The starting design is a minibinder that lays two helices against its target, the chi subunit of DNA polymerase III from Novosphingopyxis. Nothing here is measured: structures and binding effects alike are computational predictions.

Target: MPQVDFYQLTRDPAAAILPVLVQKSLAEGHRVYIAHASEEARDALSEALWNASPESFLAHGEVGSCDEAAQPVLLGSGVIGGNGAQYCAIADGDWREGVDGYQRIFFLFEPDKIEGARAAWKALSAREGWQCHYWKQDGRRWTRAAGSAPLATRVRGR

Starting design: SIEQIIARLERQLQKIAEEAEKGGNSEESKVQLESFIRRIEKIIERNDLSEKSYEELKEIERQAKKLLKRL

Co-folded model of the target and the binder:
């Protein structure tokens, strides 16, 4: 039953948020796959992982250039990689199908992708067995703007 | 700057070495070192480096590989 967290990026780019999400996911014992279609953007995300703290970094690999099965974090242009990730981060704001095997999906999108994100929200919130949360950045805080119940709950008795 | 990147790499390698010495998870340390070495190779490939910077990066890489062999 996937949980999708929609992050509307207004103040901070994906590169500023993603290391925190990854760090929390790894602390829970979950591997992460990061999807972005642009190589230039994947390089920027990788740099953010390398610079996660002054003396440390979040170890990661890129699809096609590492032993993927060994990676706690893996970046690529597709939706599934070879690291057995339980969590996925879609970092380019373009919702992709084929992700129903993940336990949790972080969907990060900038304002220019808001219409596509709204369409994805509508489709996913209606989908049986899916749970969606919508987050907005208010100053320096992320606040929950909306949530959905699983579709099975809402369609039962109709 | 490349000098700031090199200084950060030195600190990061020292942190990995300290964690490995404390008896930390050697598999986790191996993954960190392999990722670190790949980053150094990428920096060398994508930048026009002075002879000094190139040699500093290669020395850091050599030290990382040496530590990796001991794990």
């Amino acid at each position: 039953m996937p949980q999708v967290d929609f992050y509307q990026l207004t103040r901070d780019p994906a590169a500023a948020i993603l290391p925190v999400l990854v760090q929390k996911s790894l602390a829970e014992g979950h591997r992460v796959y990061i999807a972005h279609a642009s190589e230039e953007a994947r390089d920027a995300l990788s740099e953010a992982l390398w610079n996660a703290s002054p003396e440390s970094f979040l170890a990661h690999g890129e699809v096609g250039s590492c032993d993927e099965a060994a990676q706690p974090v893996l970046l690529g242009s597709g939706v599934i990689g070879g690291n057995g990730a339980q969590y996925c981060a879609i970092a380019d704001g373009d919702w992709r199908e084929g992700v129903d095997g993940y336990q949790r999906i972080f969907f990060l999108f900038e304002p220019d992708k808001i219409e596509g994100a709204r369409a994805a929200w509508k489709a996913l919130s209606a989908r049986e067995g899916w749970q969606c949360h919508y987050w907005k950045q208010d100053g320096r805080r992320w606040t929950r703007a909306a949530g959905s119940a699983p579709l099975a709950t809402r369609v039962r008795g109709r | 700057s490349i000098e700031q990147i090199i200084a950060r790499l030195e600190r990061q390698l020292q942190k990995i070495a300290e964690e490995a010495e404390k008896g930390g998870n050697s598999e986790e340390s191996k993954v960190q070192l392999e990722s670190f070495i790949r980053r150094i190779e990428k920096i060398i490939e994508r930048n026009d480096l002075s002879e000094k910077s190139y040699e500093e990066l290669k020395e850091i890489e050599r030290q990382a590989k040496k530590l990796l062999k001991r794990l």

From the binder's first helix, Arg8 and Gln12 hydrogen-bond to the target stretch running from Trp50 to Ser56. Binder Gln12, Ile16, Gln32 and Phe36 surround target Phe57. Along the second helix, Val31 rests on target Pro72, Ser35 and Arg38 bond to the backbone of target His60, and Arg39, Lys42 and Arg46 meet an acidic patch.

What is the expected affinity change for the binder edits K15T, F36L and K42E together? None to speak of. Leu36 still covers target Phe57, and Thr15 gains a hydrogen bond to the backbone of target Glu55. That may offset the salt bridges lost at binder positions 42 and 46. The start remains the running best.

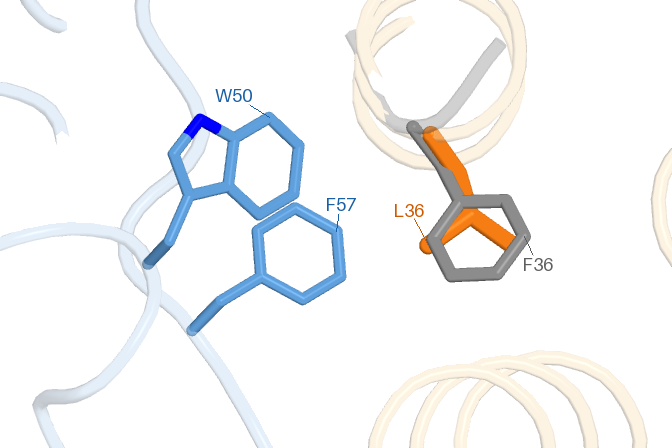
F36L beside target Trp50 and Phe57, with the old side chain gray, the new one orange and the target blue. Only one of the repeated predictions is pictured each time, with dashes for its possible hydrogen bonds; the discussion ignores those that don't recur across predictions.

What happens to binding with R8M, Q12M and R39V? It is predicted to fall sharply, leaving no dependable placement. The replacements cannot reproduce the hydrogen bonds of binder Arg8 and Gln12 or the salt bridge to target Glu47, which may explain the fall.

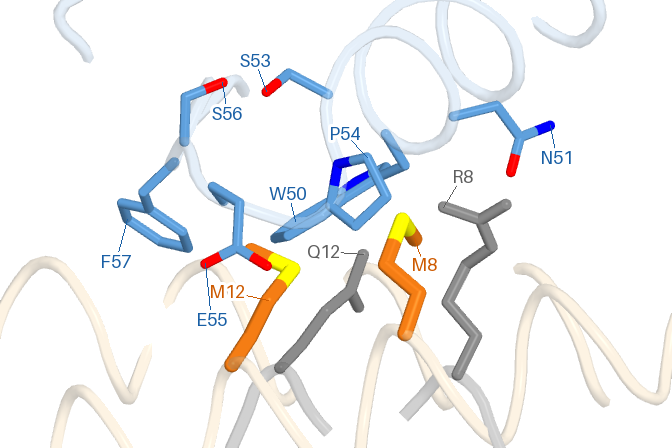
Q12M and R8M near target Trp50, Asn51 and Phe57.

Do Q12L, K15E and Q32W reduce predicted affinity? No, they leave it about as is, and are not kept. Leu12 trades hydrogen bonds for nonpolar contact with target Trp50 and Ser56, while Trp32 spans target Phe57 and Ala59. Binder Arg8 takes over the vacated backbone bonds, perhaps compensating.

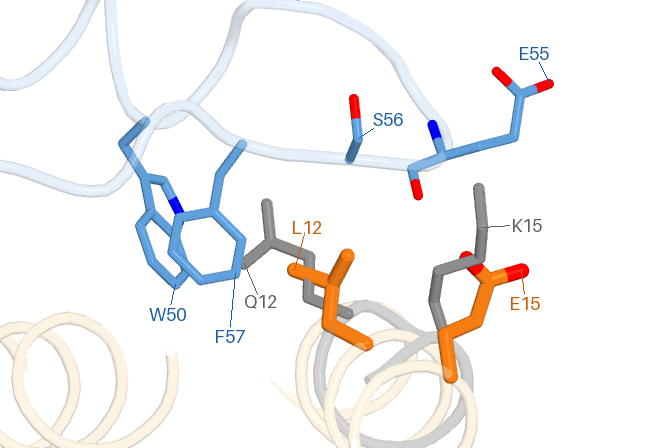
Q12L and K15E near target Trp50, Glu55 and Phe57.

What affinity change is expected from V31R, F36L and R46W? A large decrease, with no reliable pose. Since F36L is tolerated in the first trial, suspicion falls on placing a charge by target Pro72 or removing the bridges to target Glu39 and Asp43.

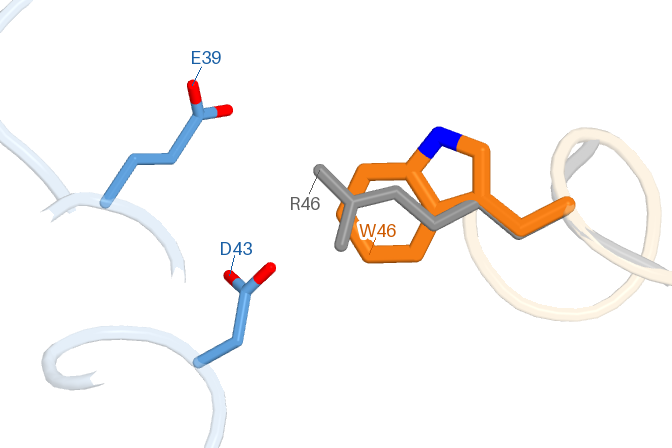
R46W, overlaid on the earlier pose, near target Glu39 and Asp43.

What happens to modelled binding with V31T, R39F and K42G? It drops steeply, and the binder's position becomes uncertain. The edits remove charged partners of target Glu47, Asp43 and Glu62, and flexible glycine may also loosen the helix.

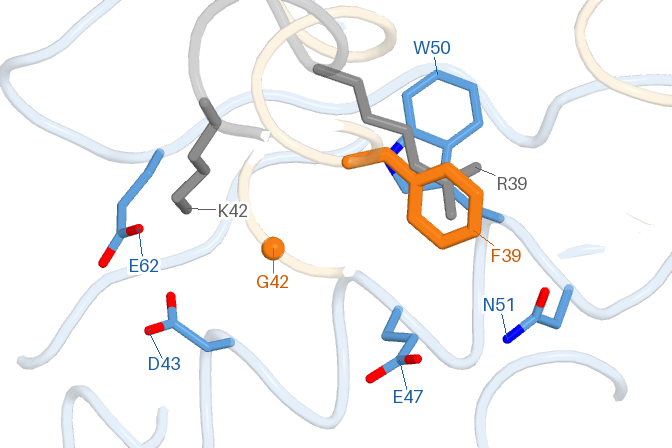
R39F and K42G near target Asp43, Glu47, Trp50 and Glu62.

Do Q12M, I16L and Q32W reduce computed affinity? No, it stays about level. Met12 lies against target Trp50 and Glu55 through Phe57, and Trp32 also meets that phenylalanine, but Leu16 loses touch with it. Gains and losses seem to cancel, and the start is retained.

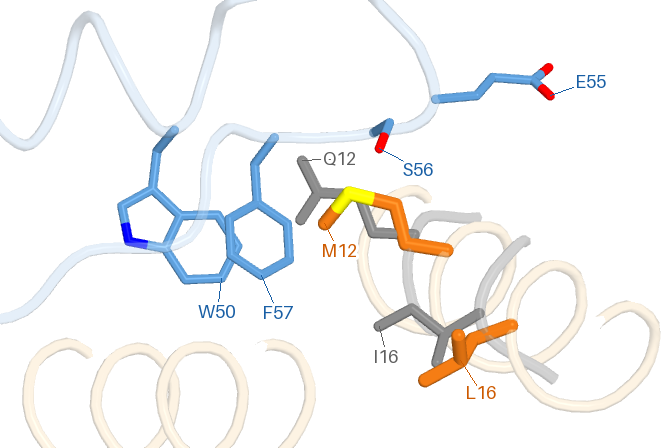
Q12M and I16L near target Trp50, Glu55 and Phe57.

What is the expected affinity change for R8Y, Q32N and R46M? A large decrease, and no clear arrangement emerges. Losing the arginines that hold target Asn51 and Ser53 on one side and Glu39 and Asp43 on the other may unfasten both helices.

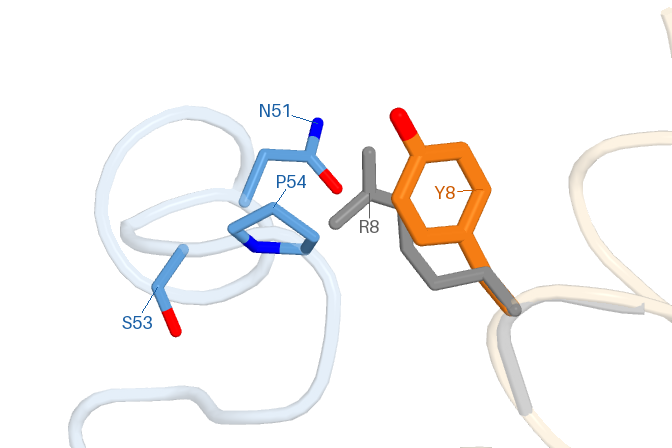
R8Y, overlaid on the earlier pose, near target Asn51, Ser53 and Pro54.

What happens to predicted binding with Q12N, Q32E and R39K? It goes up, and this variant becomes the running best. Asn12 keeps contact with target Phe57 but drops the backbone bonds, and Glu32 only grazes that ring. Lys39, like the arginine before it, pairs with target Glu47 and leans on Trp50. These contacts do not explain the gain.

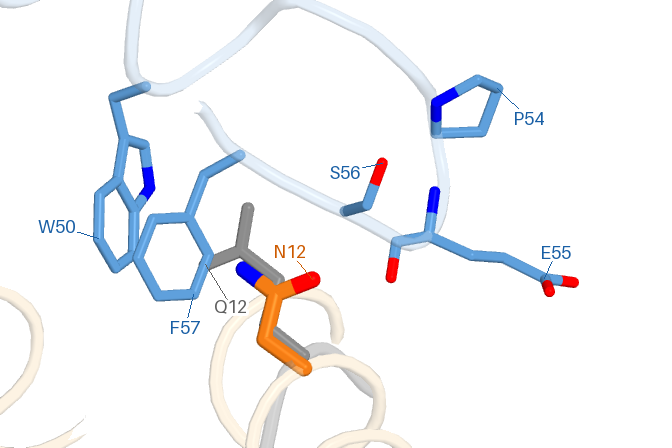
Q12N near target Trp50, Ser56 and Phe57.

Do N12Q, K15G and R38M reduce the modelled affinity of this new running best? Yes, greatly, leaving the pose in doubt. Glutamine at 12 is compatible with the starting pose, so likelier causes are glycine replacing the lysine beside target Glu55 and methionine's inability to bond as arginine does to target His60.

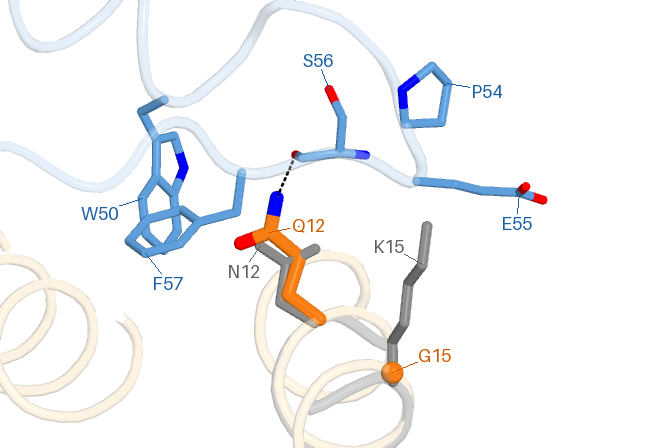
N12Q and K15G near target Trp50, Glu55 and Phe57.

What affinity change is expected from R8K, K15R and S35F? A large decrease. Phe35 gives up serine's hydrogen bond to spread over target Trp50, Phe57, Ala59 and His60, while Lys8 turns from target Ser53 to Glu55. The binder shifts, losing Val31's contact with target Pro72 and Arg38's bond to His60. Its Glu27 also approaches target Asp67, probably adding repulsion.

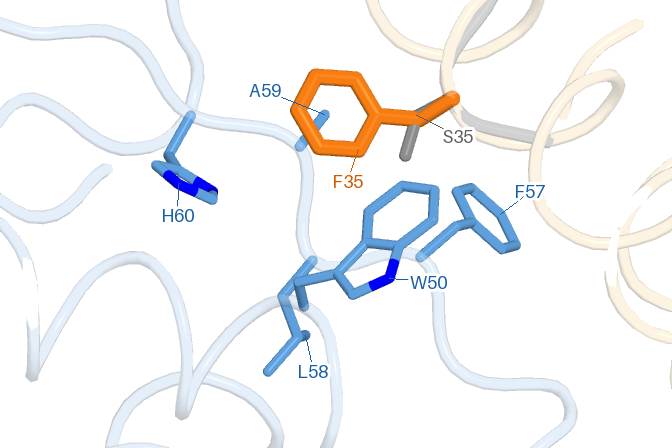
S35F, with the old binder overlaid on the new pose, near target Trp50, Phe57, Ala59 and His60.

What happens to computed binding with A20V, N25D and S35F? It goes far down. Binder positions 20 and 25 make no lasting target contact before or after, and Phe35 covers the same four residues as in the previous trial. The lost serine bond or strain within the binder could matter, but the contacts give no clear answer.

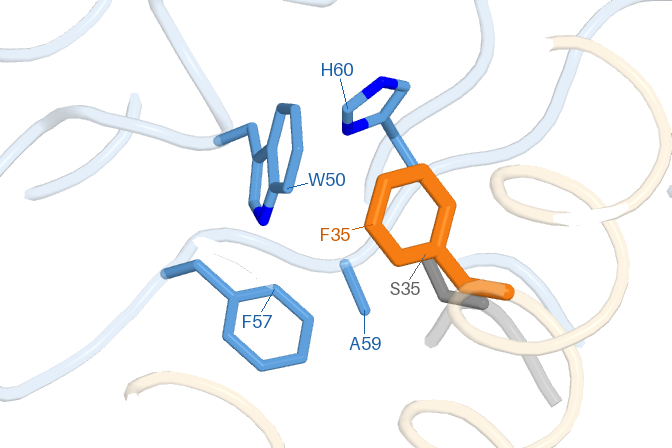
S35F beside target Trp50, Phe57, Ala59 and His60.

Do R8K, S35F and E41Q reduce predicted affinity? Yes, severely, with no trustworthy placement. Binder Glu41 has no regular target partner, so the likelier trouble is disturbing the bonds from positions 8 and 35 to the backbones of target Ser53 and His60.

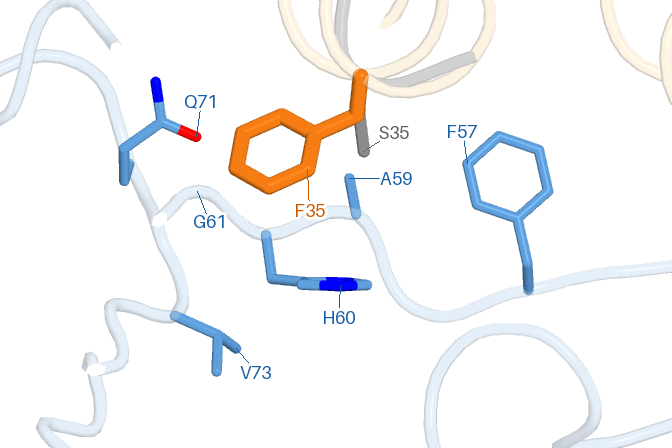
S35F, overlaid on the earlier pose, near target Phe57, Ala59 and His60.

What is the expected affinity change for R8E, L9P and R38E? A steep decrease, and the pose is unresolved. Two arginines that bond to the target backbone become acids facing an already acidic surface. Proline replaces a leucine resting on target Trp50 and may kink the first helix.

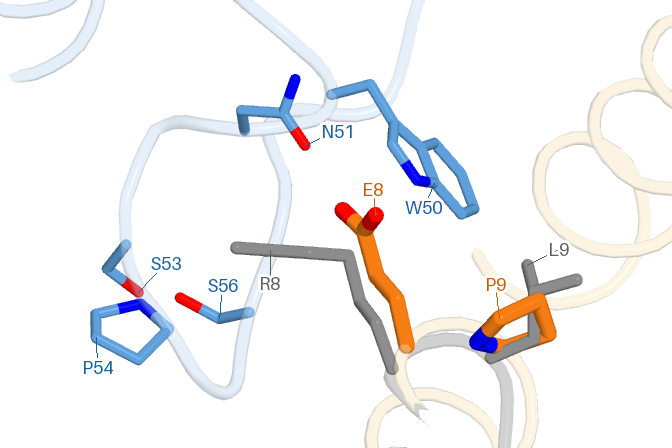
R8E and L9P, overlaid on the earlier pose, near target Trp50, Ser53 and Pro54.

What happens to binding with L9A, K15M and V31T? It is predicted to weaken greatly, with no settled position for the binder. Shortening Leu9 probably uncovers target Trp50, while threonine brings a polar group to the nonpolar contact with target Pro72.

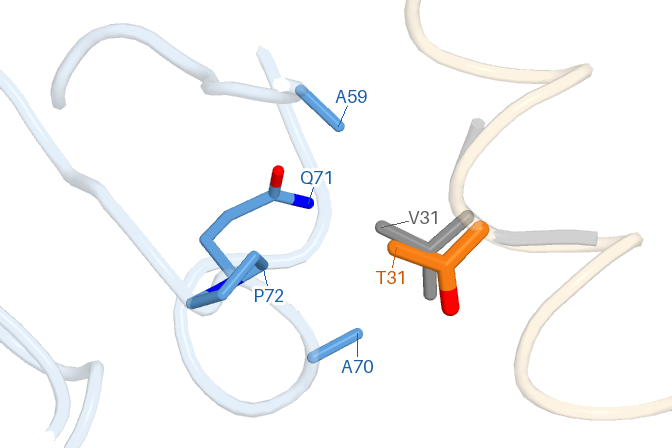
V31T, overlaid on the earlier pose, near target Ala70 and Pro72.

Do S35F, K39R and R46K reduce modelled affinity? Yes, by a wide margin. Arg39 preserves the contacts with target Glu47 and Trp50, but Lys46 scarcely reaches target Asp43. Phe35 makes its broad contact, while binder Phe36 loses target Trp50 and Phe57, and Val31 leaves target Pro72. The two neighbouring binder rings may be competing for one surface.

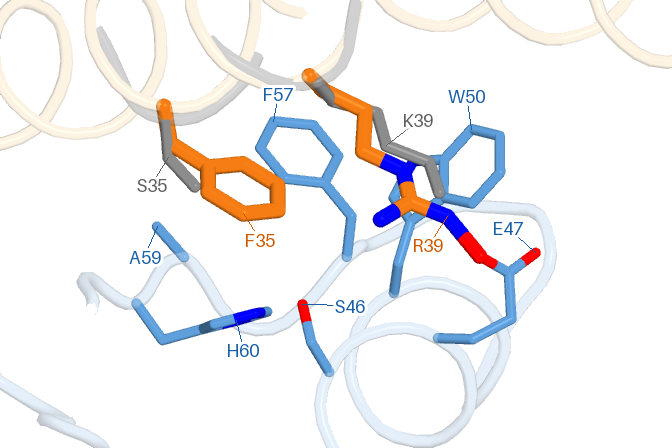
S35F and K39R near target Glu47, Trp50 and Phe57.

What affinity change is expected from R11K, E32M and R46L? A large decrease, without a credible pose. Binder Arg11 and Glu32 only brush the target in the running best, so the salt bridge from Arg46 to target Asp43 is the most visible loss, though it is not tested alone.

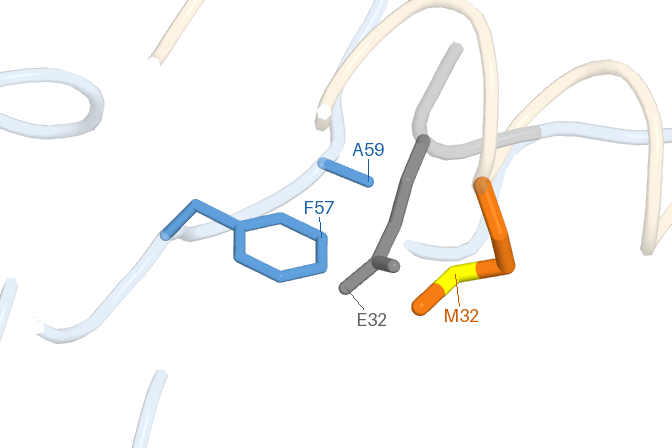
E32M near target Phe57 and Ala59.

What happens to computed binding with E32Q, R38K and K39P? It falls heavily, and the placement is unreliable. Proline removes the lysine that engages target Glu47 and Trp50 and probably distorts the second helix. Lys38 may also be a poor substitute for arginine at target His60.

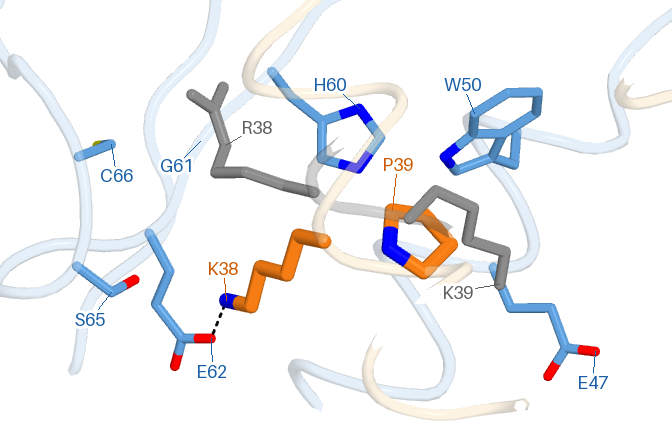
R38K and K39P near target Glu47, Trp50 and His60.

Do R8L, N12T and F36Y reduce predicted affinity? Yes, sharply, leaving no convincing arrangement. Leucine cannot supply arginine's hydrogen bond to target Ser53. Branched threonine and tyrosine's added hydroxyl may also fit poorly around target Phe57.

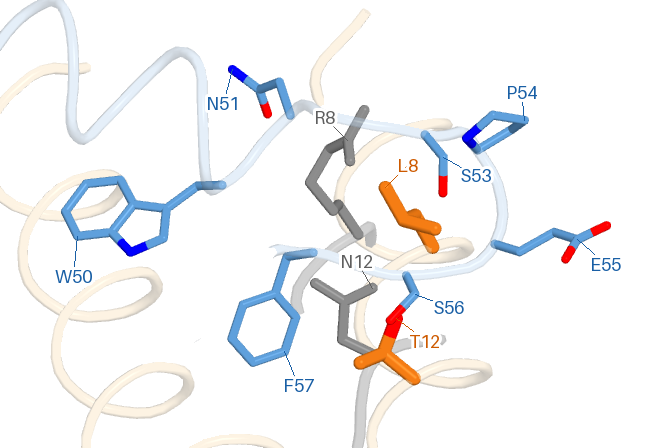
R8L and N12T near target Ser53, Pro54 and Phe57.

What is the expected affinity change for I5D, S35F and F36L? An increase, making this the running best. Asp5 hydrogen-bonds to target Trp50, where isoleucine had no lasting contact. Phe35 covers target Trp50, Phe57, Ala59 and His60, and Leu36 keeps hold of the first two. Every earlier variant with S35F has Phe36 and fares far worse, so the smaller leucine may make room for the new ring, although Asp5 could also account for the gain.

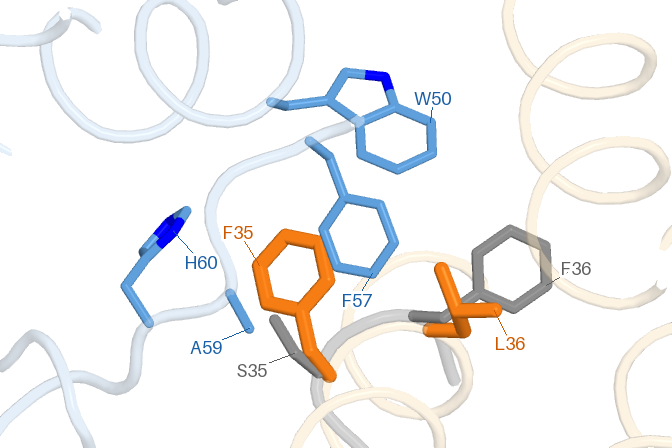
S35F and F36L near target Trp50, Phe57, Ala59 and His60.

This last variant is the best overall. It carries I5D, Q12N, Q32E, S35F, F36L and R39K, and is predicted to bind far better than the start.

Final design: SIEQDIARLERNLQKIAEEAEKGGNSEESKVELEFLIRKIEKIIERNDLSEKSYEELKEIERQAKKLLKRL

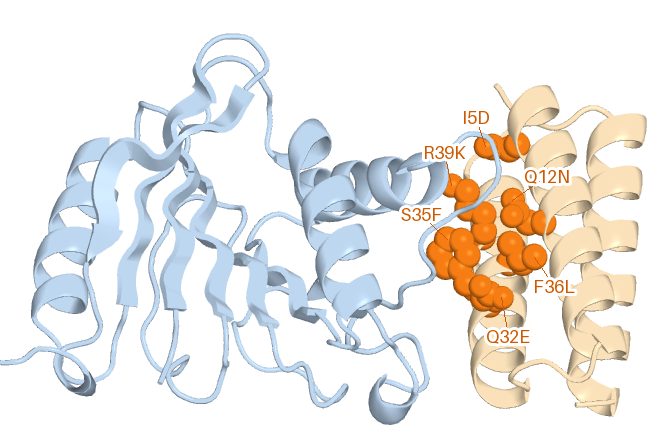
The whole final complex, with the target pale blue, the binder pale orange and side chains that differ from the start as orange spheres.

What, then, does this target want from a binder? The predictions favor close packing around target Trp50 and Phe57, supplied by binder Leu9, Asn12, Glu32, Phe35 and Leu36, with nonpolar Val31 on target Pro72. The aromatic ring at 35 comes out ahead only in company with Leu36 and Asp5, so these positions are best considered together. Around that centre, the predictions favor arginines at binder positions 8 and 38 to bond to the target backbone, and positive side chains at 39, 42 and 46 facing target Glu47, Glu62 and Asp43.

Binder positions 12, 15 and 32 accept several kinds of side chain, and even the charge at 42 is reversed once at little predicted cost. The predictions disfavor variants that replace Arg8, Val31, Arg38 or Arg46, remove the charge at 39, or put proline or glycine into the contacting helices. Because the edits always come in groups, each of these preferences is an inference from combinations.